# A nanobody interface on acyl-coenzyme A thioesterase 13

The target is acyl-coenzyme A thioesterase 13 isoform X2 from Schizophora, or possibly one domain of it: MFKVTGGGDGRCIGEFRVAKSHLNAAGTLHGGFIATIVDHVTSYALMSTDSHPGTSVDLRVSYMSPAKESDDVIVDATTLKVGKSLAFIDCVLRKKSDGTIIAKGGQTKYVNFKK

The starting binder is a 120-residue nanobody: QVQLQESGGGLVQAGGSLRLSCAASGSLADAVIMGWYRQAPGKQRELVAAIGDTEPFIYANSVKGRFTISRDNAANTVYLQMNSLKPEDTAVYYCNVEMLGPGYRIAEYWGQGTQVTVSS

Predicted structure:
């Protein structure tokens, strides 16, 4: 179960425990699930700036270390800039136990819509 | 599937208060974020307030200090306390819940909306 545990003002912090359903065939946290988390949490981070939610231009994920069933994962997204047309949001996933970076990513969103 | 039903809307004088409720037909334990949106005639739907696991996450600037979002997980209900209402707050208010669904996708659920009308 994924939970938004904090944030606001361009930031969103969430947490989840790796479950069996999150694993790839090798028994580690699925890269596609990580990408889905990056997409949503960066979007929530942007939401907390009271910006238009926009539409995705790109989504980036670099996978750095595996995570296994029962690992607790901290997801931390920060809006880097909200310009007239584009917003840039960064995201890091870390193991809660020791701070090991599982993945880094981010999203660029087009936000030039009328409210 | 979760169904959401808003209640508590109505007609109120400027300066008055209303409390909106959004009752869910099932558990909100898997809810990632829950919130209230509103849509005035001729305008796009806008975020009013959202709440994460336990704490409010954001309020629209136009409602800060006047509106308070809260949740009661035992009752599967999300609330919006609206104080110091202004005619500009007149809109249909919608409850929204985002849940982690099958295939690791966020599923959005929306209520039918409740009308809030603030007379001057």
């Amino acid at each position: 179960m994924f939970k938004v545990t904090g944030g606001g003002d361009g930031r969103c912090i969430g947490e989840f425990r790796v479950a069996k359903s999150h694993l790839n065939a090798a028994g580690t946290l699925h890269g596609g699930f990580i990408a889905t988390i990056v997409d949503h949490v960066t979007s929530y981070a942007l939401m907390s700036t009271d910006s238009h939610p926009g539409t995705s231009v790109d989504l980036r994920v670099s996978y750095m270390s595996p995570a296994k069933e029962s690992d607790d994962v901290i997801v931390d997204a920060t809006t880097l800039k909200v310009g007239k047309s584009l917003a840039f949001i960064d995201c890091v996933l870390r193991k809660k136990s020791d701070g090991t970076i599982i993945a880094k990513g981010g999203q660029t969103k087009y936000v030039n819509f009328k409210k | 599937q979760v169904q959401l039903q808003e209640s508590g809307g109505g007609l109120v004088q400027a300066g008055g208060s209303l409390r909106l409720s959004c009752a869910a037909s099932g558990s909100l334990a898997d809810a990632v974020i829950m919130g209230w949106y509103r849509q005035a005639p001729g305008k796009q739907r806008e975020l009013v307030a959202a709440i994460g696991d336990t704490e409010p996450f954001i309020y629209a600037n136009s409602v800060k200090g006047r509106f308070t979002i809260s949740r009661d997980n035992a009752a599967n209900t999300v609330y919006l306390q609206m104080n110091s209402l202004k005619p500009e707050d007149t809109a249909v208010y919608y409850c929204n819940v985002e849940m982690l669904g099958p295939g690791y996708r966020i599923a959005e659920y929306w209520g039918q909306g409740t009308q809030v009308t603030v007379s001057s």

Numbering is sequential along each chain, not by an antibody scheme. The site includes the target's helical residues Phe33, His40, Tyr44, Met47 and Ser48, and a strand carrying Lys3 and Val4. The binder's three loops, CDR1 to CDR3, converge on target Tyr44.

Nothing here is measured in a laboratory: every structure and outcome is computed. Each mutant is built on and compared with the baseline, the best design so far.

## The Tyr44 patch and the neighbouring strand

The first mutant is Ala29→Leu/Ile33→Met. In CDR1, Ala29 grazes target Met1, while Ile33 lies against target Tyr44 and Met47. The mutant is predicted to be on par with the baseline and is not kept. Leu29 brushes target Lys3, and Met33 holds Tyr44 but loses Met47, suggesting some tolerance among hydrophobic side chains here.

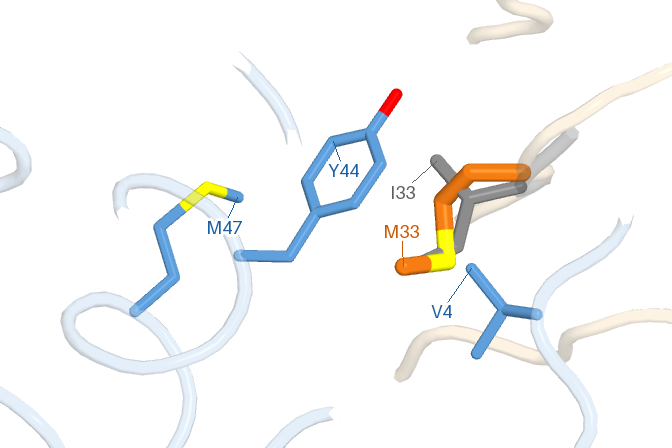
Ile33→Met near target Val4, Tyr44 and Met47, with the old side chain gray, the new one orange and target residues blue. The close-ups each come from a single predicted structure, whose polar contacts are dashed; the description keeps to bonds found in a majority of the models.

Ile33→Leu/Ile58→Gly changes the same isoleucine and a CDR2 residue resting on target Ser48. Predicted affinity goes down. Leu33 keeps the old contacts and adds target Val4, and new hydrogen bonds form elsewhere, but Gly58 has no lasting contact. Removing that side chain may cost both packing and loop rigidity.

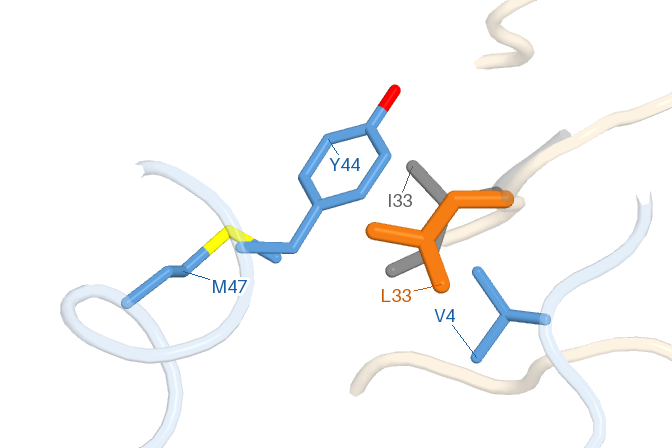
Ile33→Leu beside target Val4, Tyr44 and Met47.

Consider Asp30→Pro/Asp53→Leu. Asp30 only skims target Met1, whereas Asp53 lies against target Lys3 and forms a backbone-to-backbone hydrogen bond with target Val4. Predicted affinity is greatly lowered, and no reliable pose emerges. Proline may distort CDR1, or leucine may suit the charged lysine poorly.

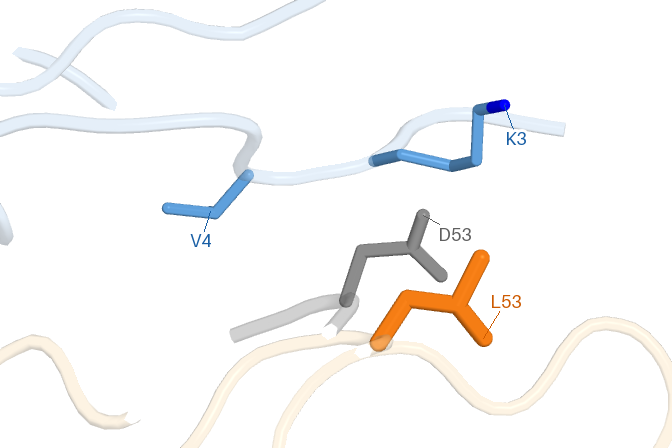
Asp53→Leu, laid onto the baseline's pose, with target Lys3 and Val4.

In Gly52→Asp/Tyr104→Lys, the glycine just reaches target Val4, and the CDR3 tyrosine rests on target Phe33. The pair sharply reduces predicted binding, again leaving the pose uncertain. Each substitution would put a charge beside a hydrophobic group, so either could be responsible.

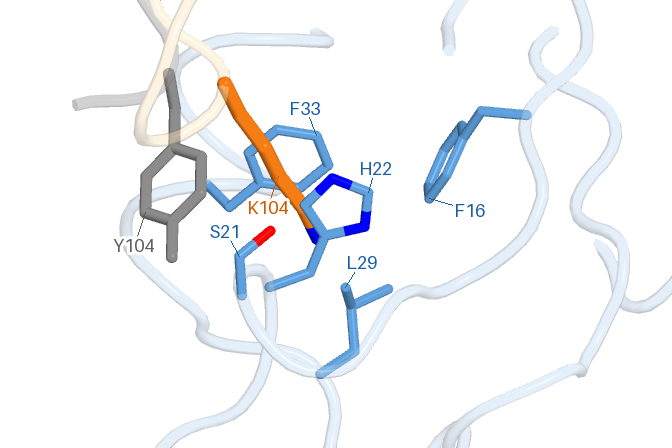
Tyr104→Lys, laid onto the baseline's pose, near target Ser21, His22 and Phe33.

Asp53→Gly/Phe57→Trp alters the strand contact along with a ring nestled among target Val4, Gly6, Gly7, Cys12, Tyr44 and Ser48. This mutant is expected to associate far less readily than the baseline and cannot be placed with confidence. Tryptophan may be too large for the hollow, or glycine may loosen the backbone that pairs with Val4.

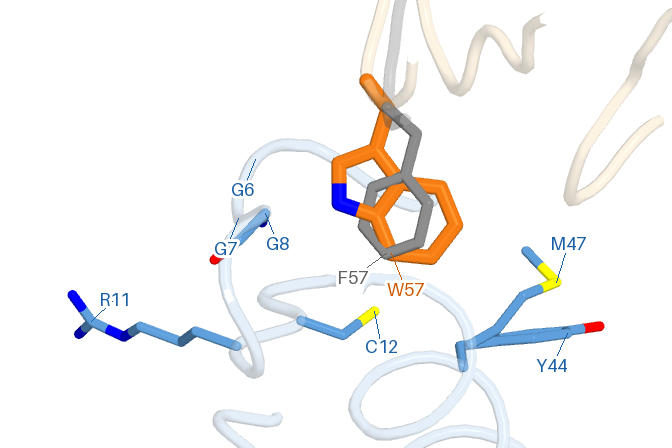
Phe57→Trp among target Gly6, Gly7, Cys12 and Tyr44.

## The helical face and its flanking contacts

Glu98→His/Tyr104→Leu changes CDR3, where Glu98 packs against and hydrogen-bonds to target Tyr44, and Tyr104 meets target Phe33. The mutant is predicted to bind more strongly and becomes the baseline. His98 preserves both interactions with Tyr44, while Leu104 reaches target His22 as well as Phe33. Avoiding a buried negative charge and fitting leucine between two rings are both plausible benefits.

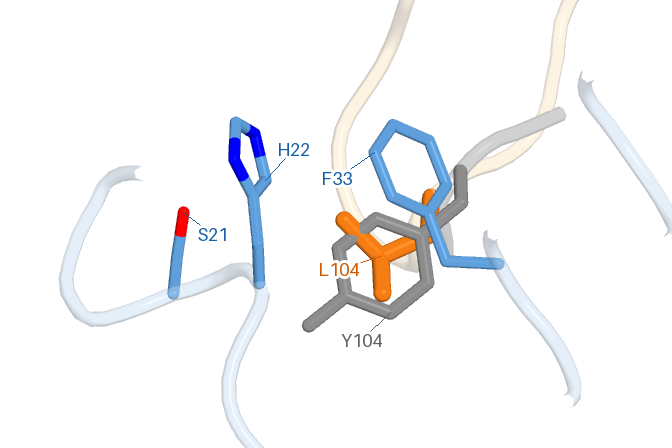
Tyr104→Leu beside target Ser21, His22 and Phe33.

Next comes Val32→Ala/Asp53→Tyr. Val32 touches target Phe2 and Tyr44, and Asp53 now has a salt bridge to target Lys3. The modelled binding is looser than the baseline's. Ala32 loses Phe2, and Tyr53 keeps the backbone bond but not the salt bridge. His98 also loses its hydrogen bond to target Tyr44, and new packing elsewhere apparently fails to compensate.

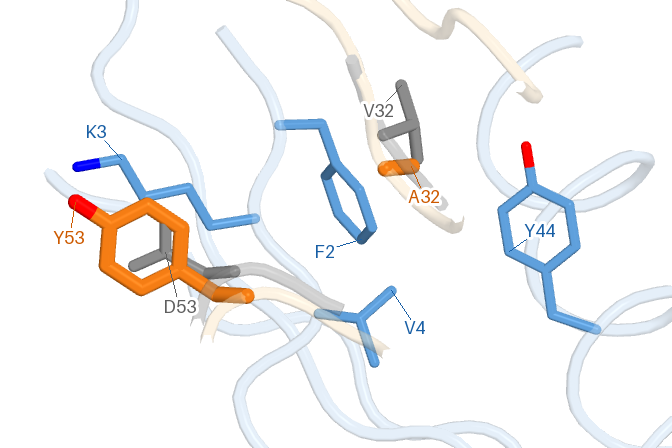
Val32→Ala/Asp53→Tyr with target Phe2, Lys3, Val4 and Tyr44.

Val32→Met/Phe57→Lys replaces the valine by target Phe2 and Tyr44 and the ring in the hollow by target Cys12. Predicted affinity falls steeply, and the binder shifts position. Met32 gives up Tyr44 and gains a backbone bond with target Val4, while Lys57 finds no stable partner. A flexible, charged chain is probably a poor replacement for a sheltered ring.

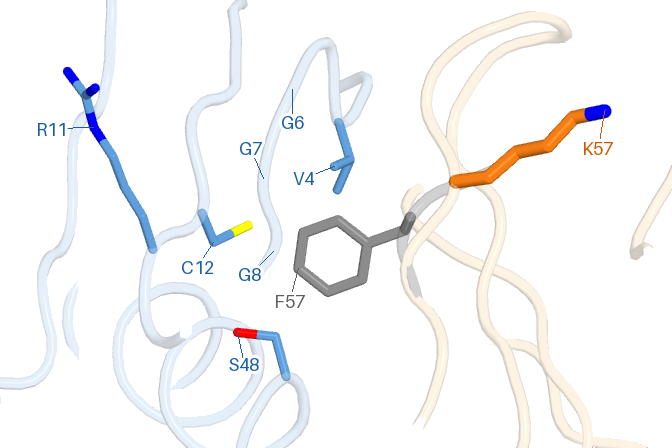
Phe57→Lys near target Val4, Gly7, Cys12 and Ser48.

## The rim at Asp50 and the CDR3 loop

Consider Ile58→Phe/Gly103→Asp. Ile58 rests on target Ser48, and Gly103 makes no persistent contact. Predicted affinity is raised, so both substitutions pass into the baseline. Phe58 spans target Ser48 and Asp50, and binder Leu104 trades target His22 for Thr36. The broader ring is a plausible cause, although Asp103, still out of contact, could influence the loop's shape.

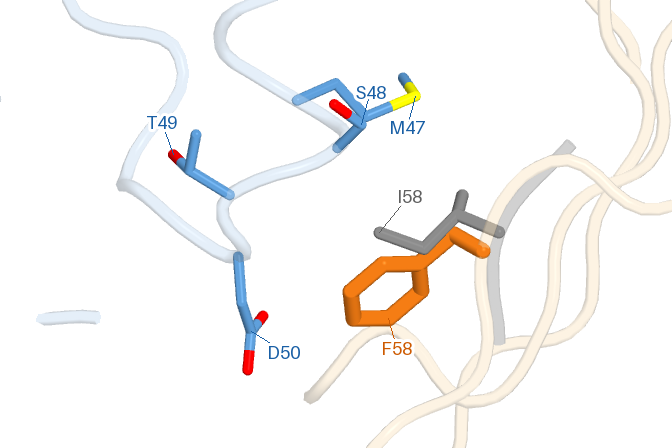
Ile58→Phe with target Met47, Ser48, Thr49 and Asp50.

In Glu55→Asn/Leu100→Ser/Ile106→Tyr, Glu55 grazes target Thr5, Leu100 grazes target Phe2 and His40, and Ile106 packs against that histidine. The combination reduces predicted binding. The new residues make similar contacts, but binder Leu104 loses a backbone hydrogen bond to His40, and binder Phe57 loses target Gly6. The changes in size may unsettle CDR3.

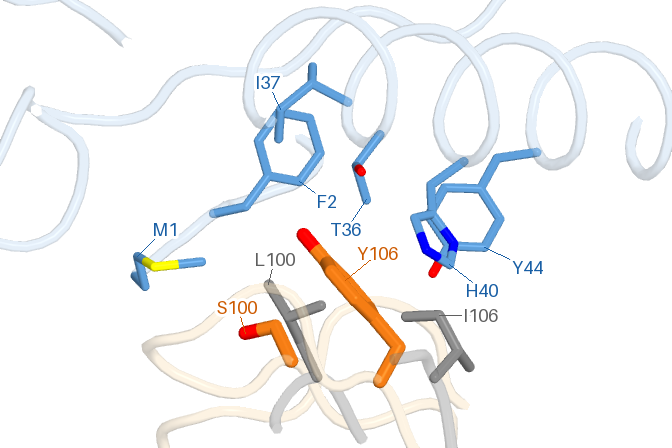
Leu100→Ser/Ile106→Tyr near target Phe2, Thr36, His40 and Tyr44.

Ile33→Phe/Phe58→Arg replaces an isoleucine now touching target Val4 and Tyr44, and the ring over target Ser48 and Asp50. The mutant is expected to associate less readily than the baseline. Yet Arg58 gains a salt bridge to Asp50 and a hydrogen bond to the backbone of target Thr49, while Phe33 of the binder exchanges Val4 for target Met47. The polar bonds may not repay the cost of shedding water, or the new ring may crowd its neighbours.

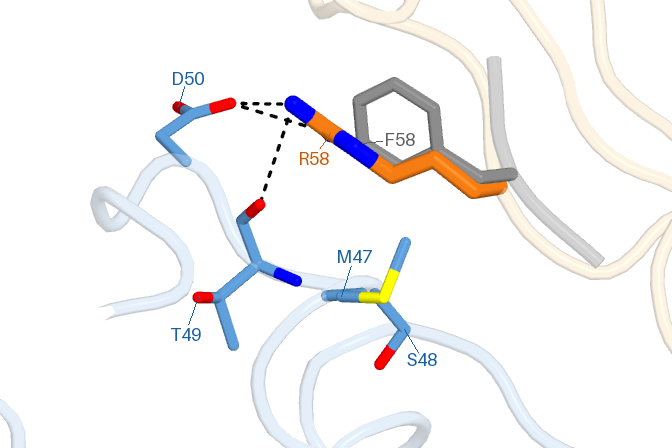
Phe58→Arg with target Ser48, Thr49 and Asp50.

Asp53→Asn/Leu104→Ile makes conservative changes. Asp53 adjoins target Lys3 and Val4, while Leu104 touches target Phe33 and Thr36 and has a backbone hydrogen bond to target His40. The mutant is predicted to bind more weakly. Asn53 keeps its contacts, but Ile104 loses the His40 bond. Branching close to the backbone may hinder the loop, and the lost charge near Lys3 may also matter.

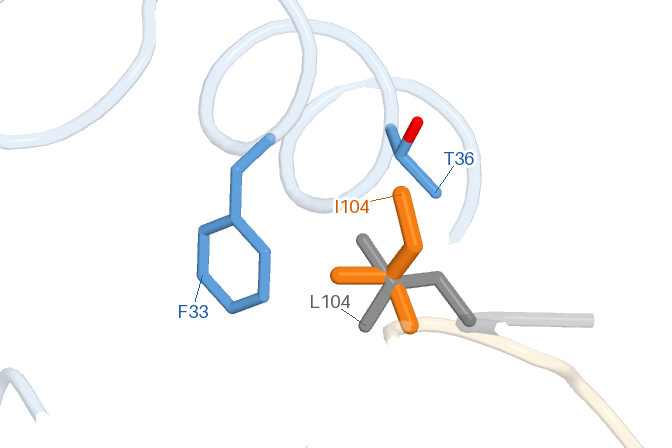
Leu104→Ile against target Phe33 and Thr36.

Val32→Ile/Gly101→Leu/Pro102→Arg changes the valine by target Phe2 and Tyr44, plus two CDR3 residues without lasting contacts. The modelled binding is tighter, and this mutant becomes the baseline. Ile32 keeps the same partners, and Leu101 and Arg102 remain unengaged. Around them, binder Leu100 gains target Phe33, Leu104 trades target Thr36 for His22, and Ile106 picks up Thr36. A reshaped CDR3, fuller packing at position 32, or both could explain the gain.

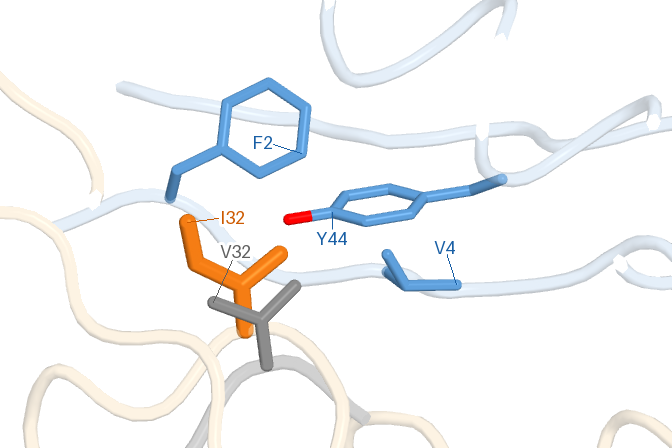
Val32→Ile with target Phe2, Val4 and Tyr44.

In Asp30→Tyr/Ile106→Asn, the aspartate lies marginally against target Met1, and the isoleucine covers target Thr36 and His40. Predicted affinity drops a long way. Tyr30 has no steady partner, and Asn106 retains only His40. Binder His98 comes away from target Tyr44, and Leu100 from target Phe33, suggesting that hydrophobic bulk at 106 helps seat the loop.

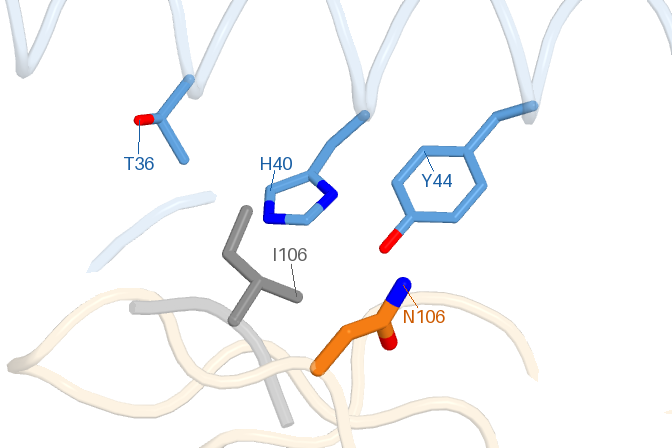
Ile106→Asn near target Thr36, His40 and Tyr44.

## The Cys12 hollow and the interface margins

Consider Asp53→Gln/Phe57→Met/Leu104→His. Asp53 meets target Lys3 and Val4; Phe57 now touches target Gly7, Gly8, Cys12, Tyr44 and Ser48; and Leu104 sits against target Ser21, His22 and Phe33. Predicted affinity is much lower. Gln53 keeps its contacts and His104 hydrogen-bonds to the Ser21 backbone, but Met57 loses Gly8 and Ser48. An underfilled hollow is one likely contributor.

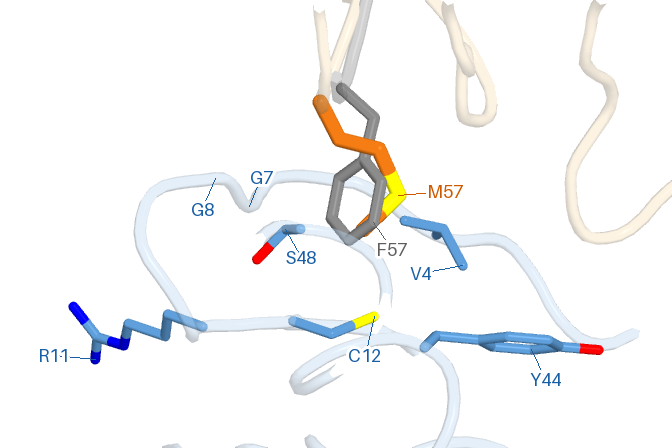
Phe57→Met among target Gly7, Gly8, Cys12, Tyr44 and Ser48.

Ala29→Leu/Asp30→Glu lengthens two residues that only brush target Met1. The pair leaves predicted binding about the same and is not adopted. Glu30 packs more fully against Met1, while Leu29 remains marginal. Contact with this terminal residue seems to be worth little.

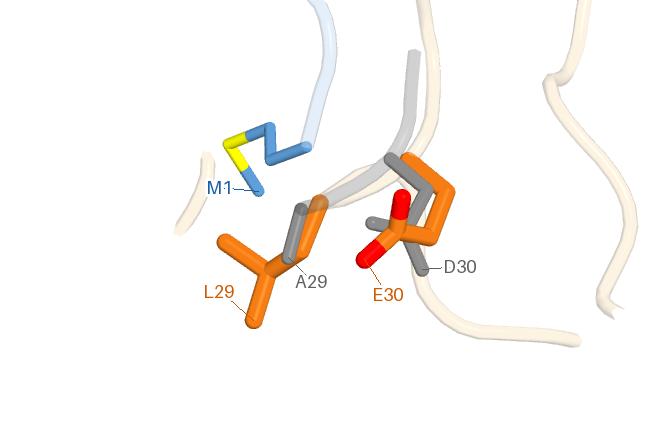
Ala29→Leu/Asp30→Glu beside target Met1.

Ile33→Val/Phe58→Tyr trims the residue on target Val4 and Tyr44 and adds a hydroxyl to the ring on target Ser48 and Asp50. The mutant is expected to associate about as readily as the baseline, which stays in place. Val33 loses Val4, while Tyr58 gains target Thr49 and a hydrogen bond to Asp50. Both changes may be neutral, or they may cancel.

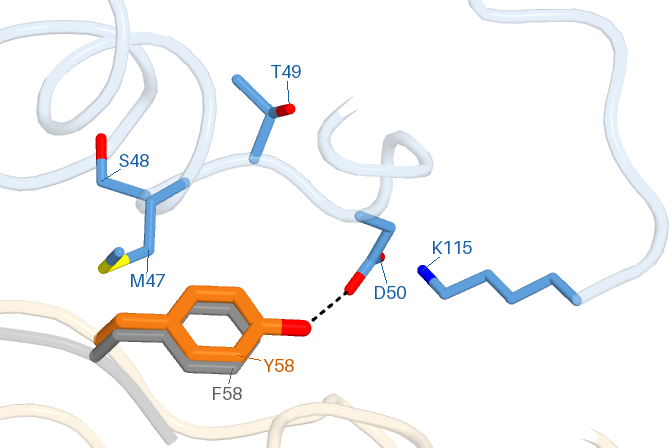
Phe58→Tyr with target Ser48, Thr49 and Asp50.

Asp53→Glu/Phe57→Met/His98→Tyr alters the contact with target Lys3, the ring in the hollow, and the histidine bonded to target Tyr44. The mutant is predicted to bind more weakly. Glu53 forms a salt bridge with Lys3, but Met57 again misses target Gly8 and Ser48, and Tyr98 packs against target Tyr44 and Met47 without the hydrogen bond. These losses apparently outweigh the gains.

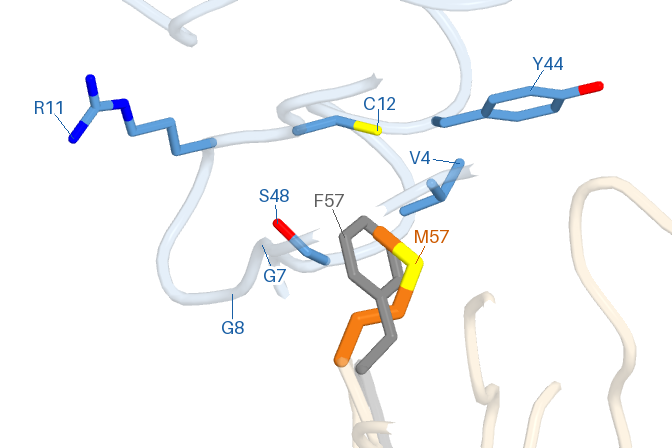
Phe57→Met near target Gly8, Cys12, Tyr44 and Ser48.

Ala29→Tyr/Asp30→Ile enlarges or reshapes the residues skimming target Met1. The modelled binding is on par with the baseline, and the mutant is not kept. Ile30 settles against Met1, Tyr29 makes no lasting contact, and binder Ile32 loses target Tyr44. This margin again appears permissive.

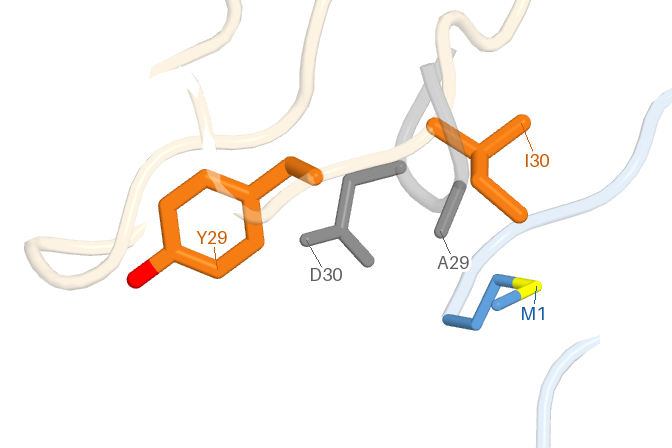
Ala29→Tyr/Asp30→Ile beside target Met1.

## The assembled interface

The best design carries Val32→Ile/Ile58→Phe/Glu98→His/Gly101→Leu/Pro102→Arg/Gly103→Asp/Tyr104→Leu. Its interface is modelled with confidence, and its predicted binding is far stronger than that of the starting nanobody.

Its sequence is: QVQLQESGGGLVQAGGSLRLSCAASGSLADAIIMGWYRQAPGKQRELVAAIGDTEPFFYANSVKGRFTISRDNAANTVYLQMNSLKPEDTAVYYCNVHMLLRDLRIAEYWGQGTQVTVSS

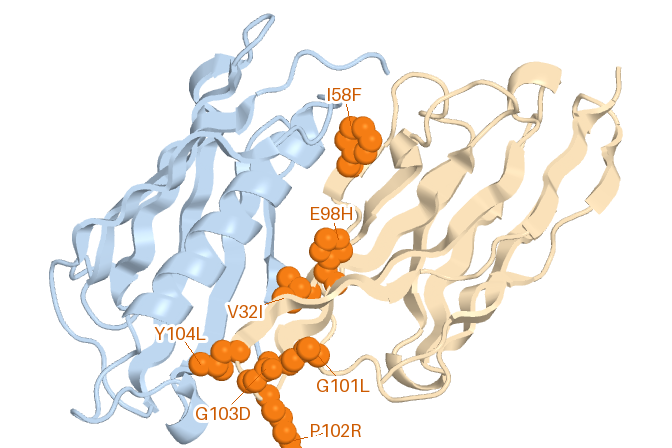
The final complex, with the target pale blue, the binder pale orange and side chains that differ from the start as orange spheres.

Because every mutant combines substitutions, preferences at single positions are inferences. The predictions favor surrounding target Tyr44 with medium-sized hydrophobic residues at binder positions 32 and 33, a hydrogen-bonding histidine at 98, and phenylalanine at 57, which also fills the hollow by target Cys12. They favor Asp53 beside target Lys3, with its backbone paired to target Val4, and phenylalanine or tyrosine at 58, over target Ser48 and Asp50.

In CDR3, the preference is for aliphatic packing: Leu100 and Leu104 around target Phe33, and Ile106 on target Thr36 and His40. Positions 29 and 30 tolerate several side chains without predicted gain. The predictions argue against replacing Phe57 or Asp53, stripping the side chain from 58, putting polar residues at 104 or 106, and giving up close packing for an extra salt bridge.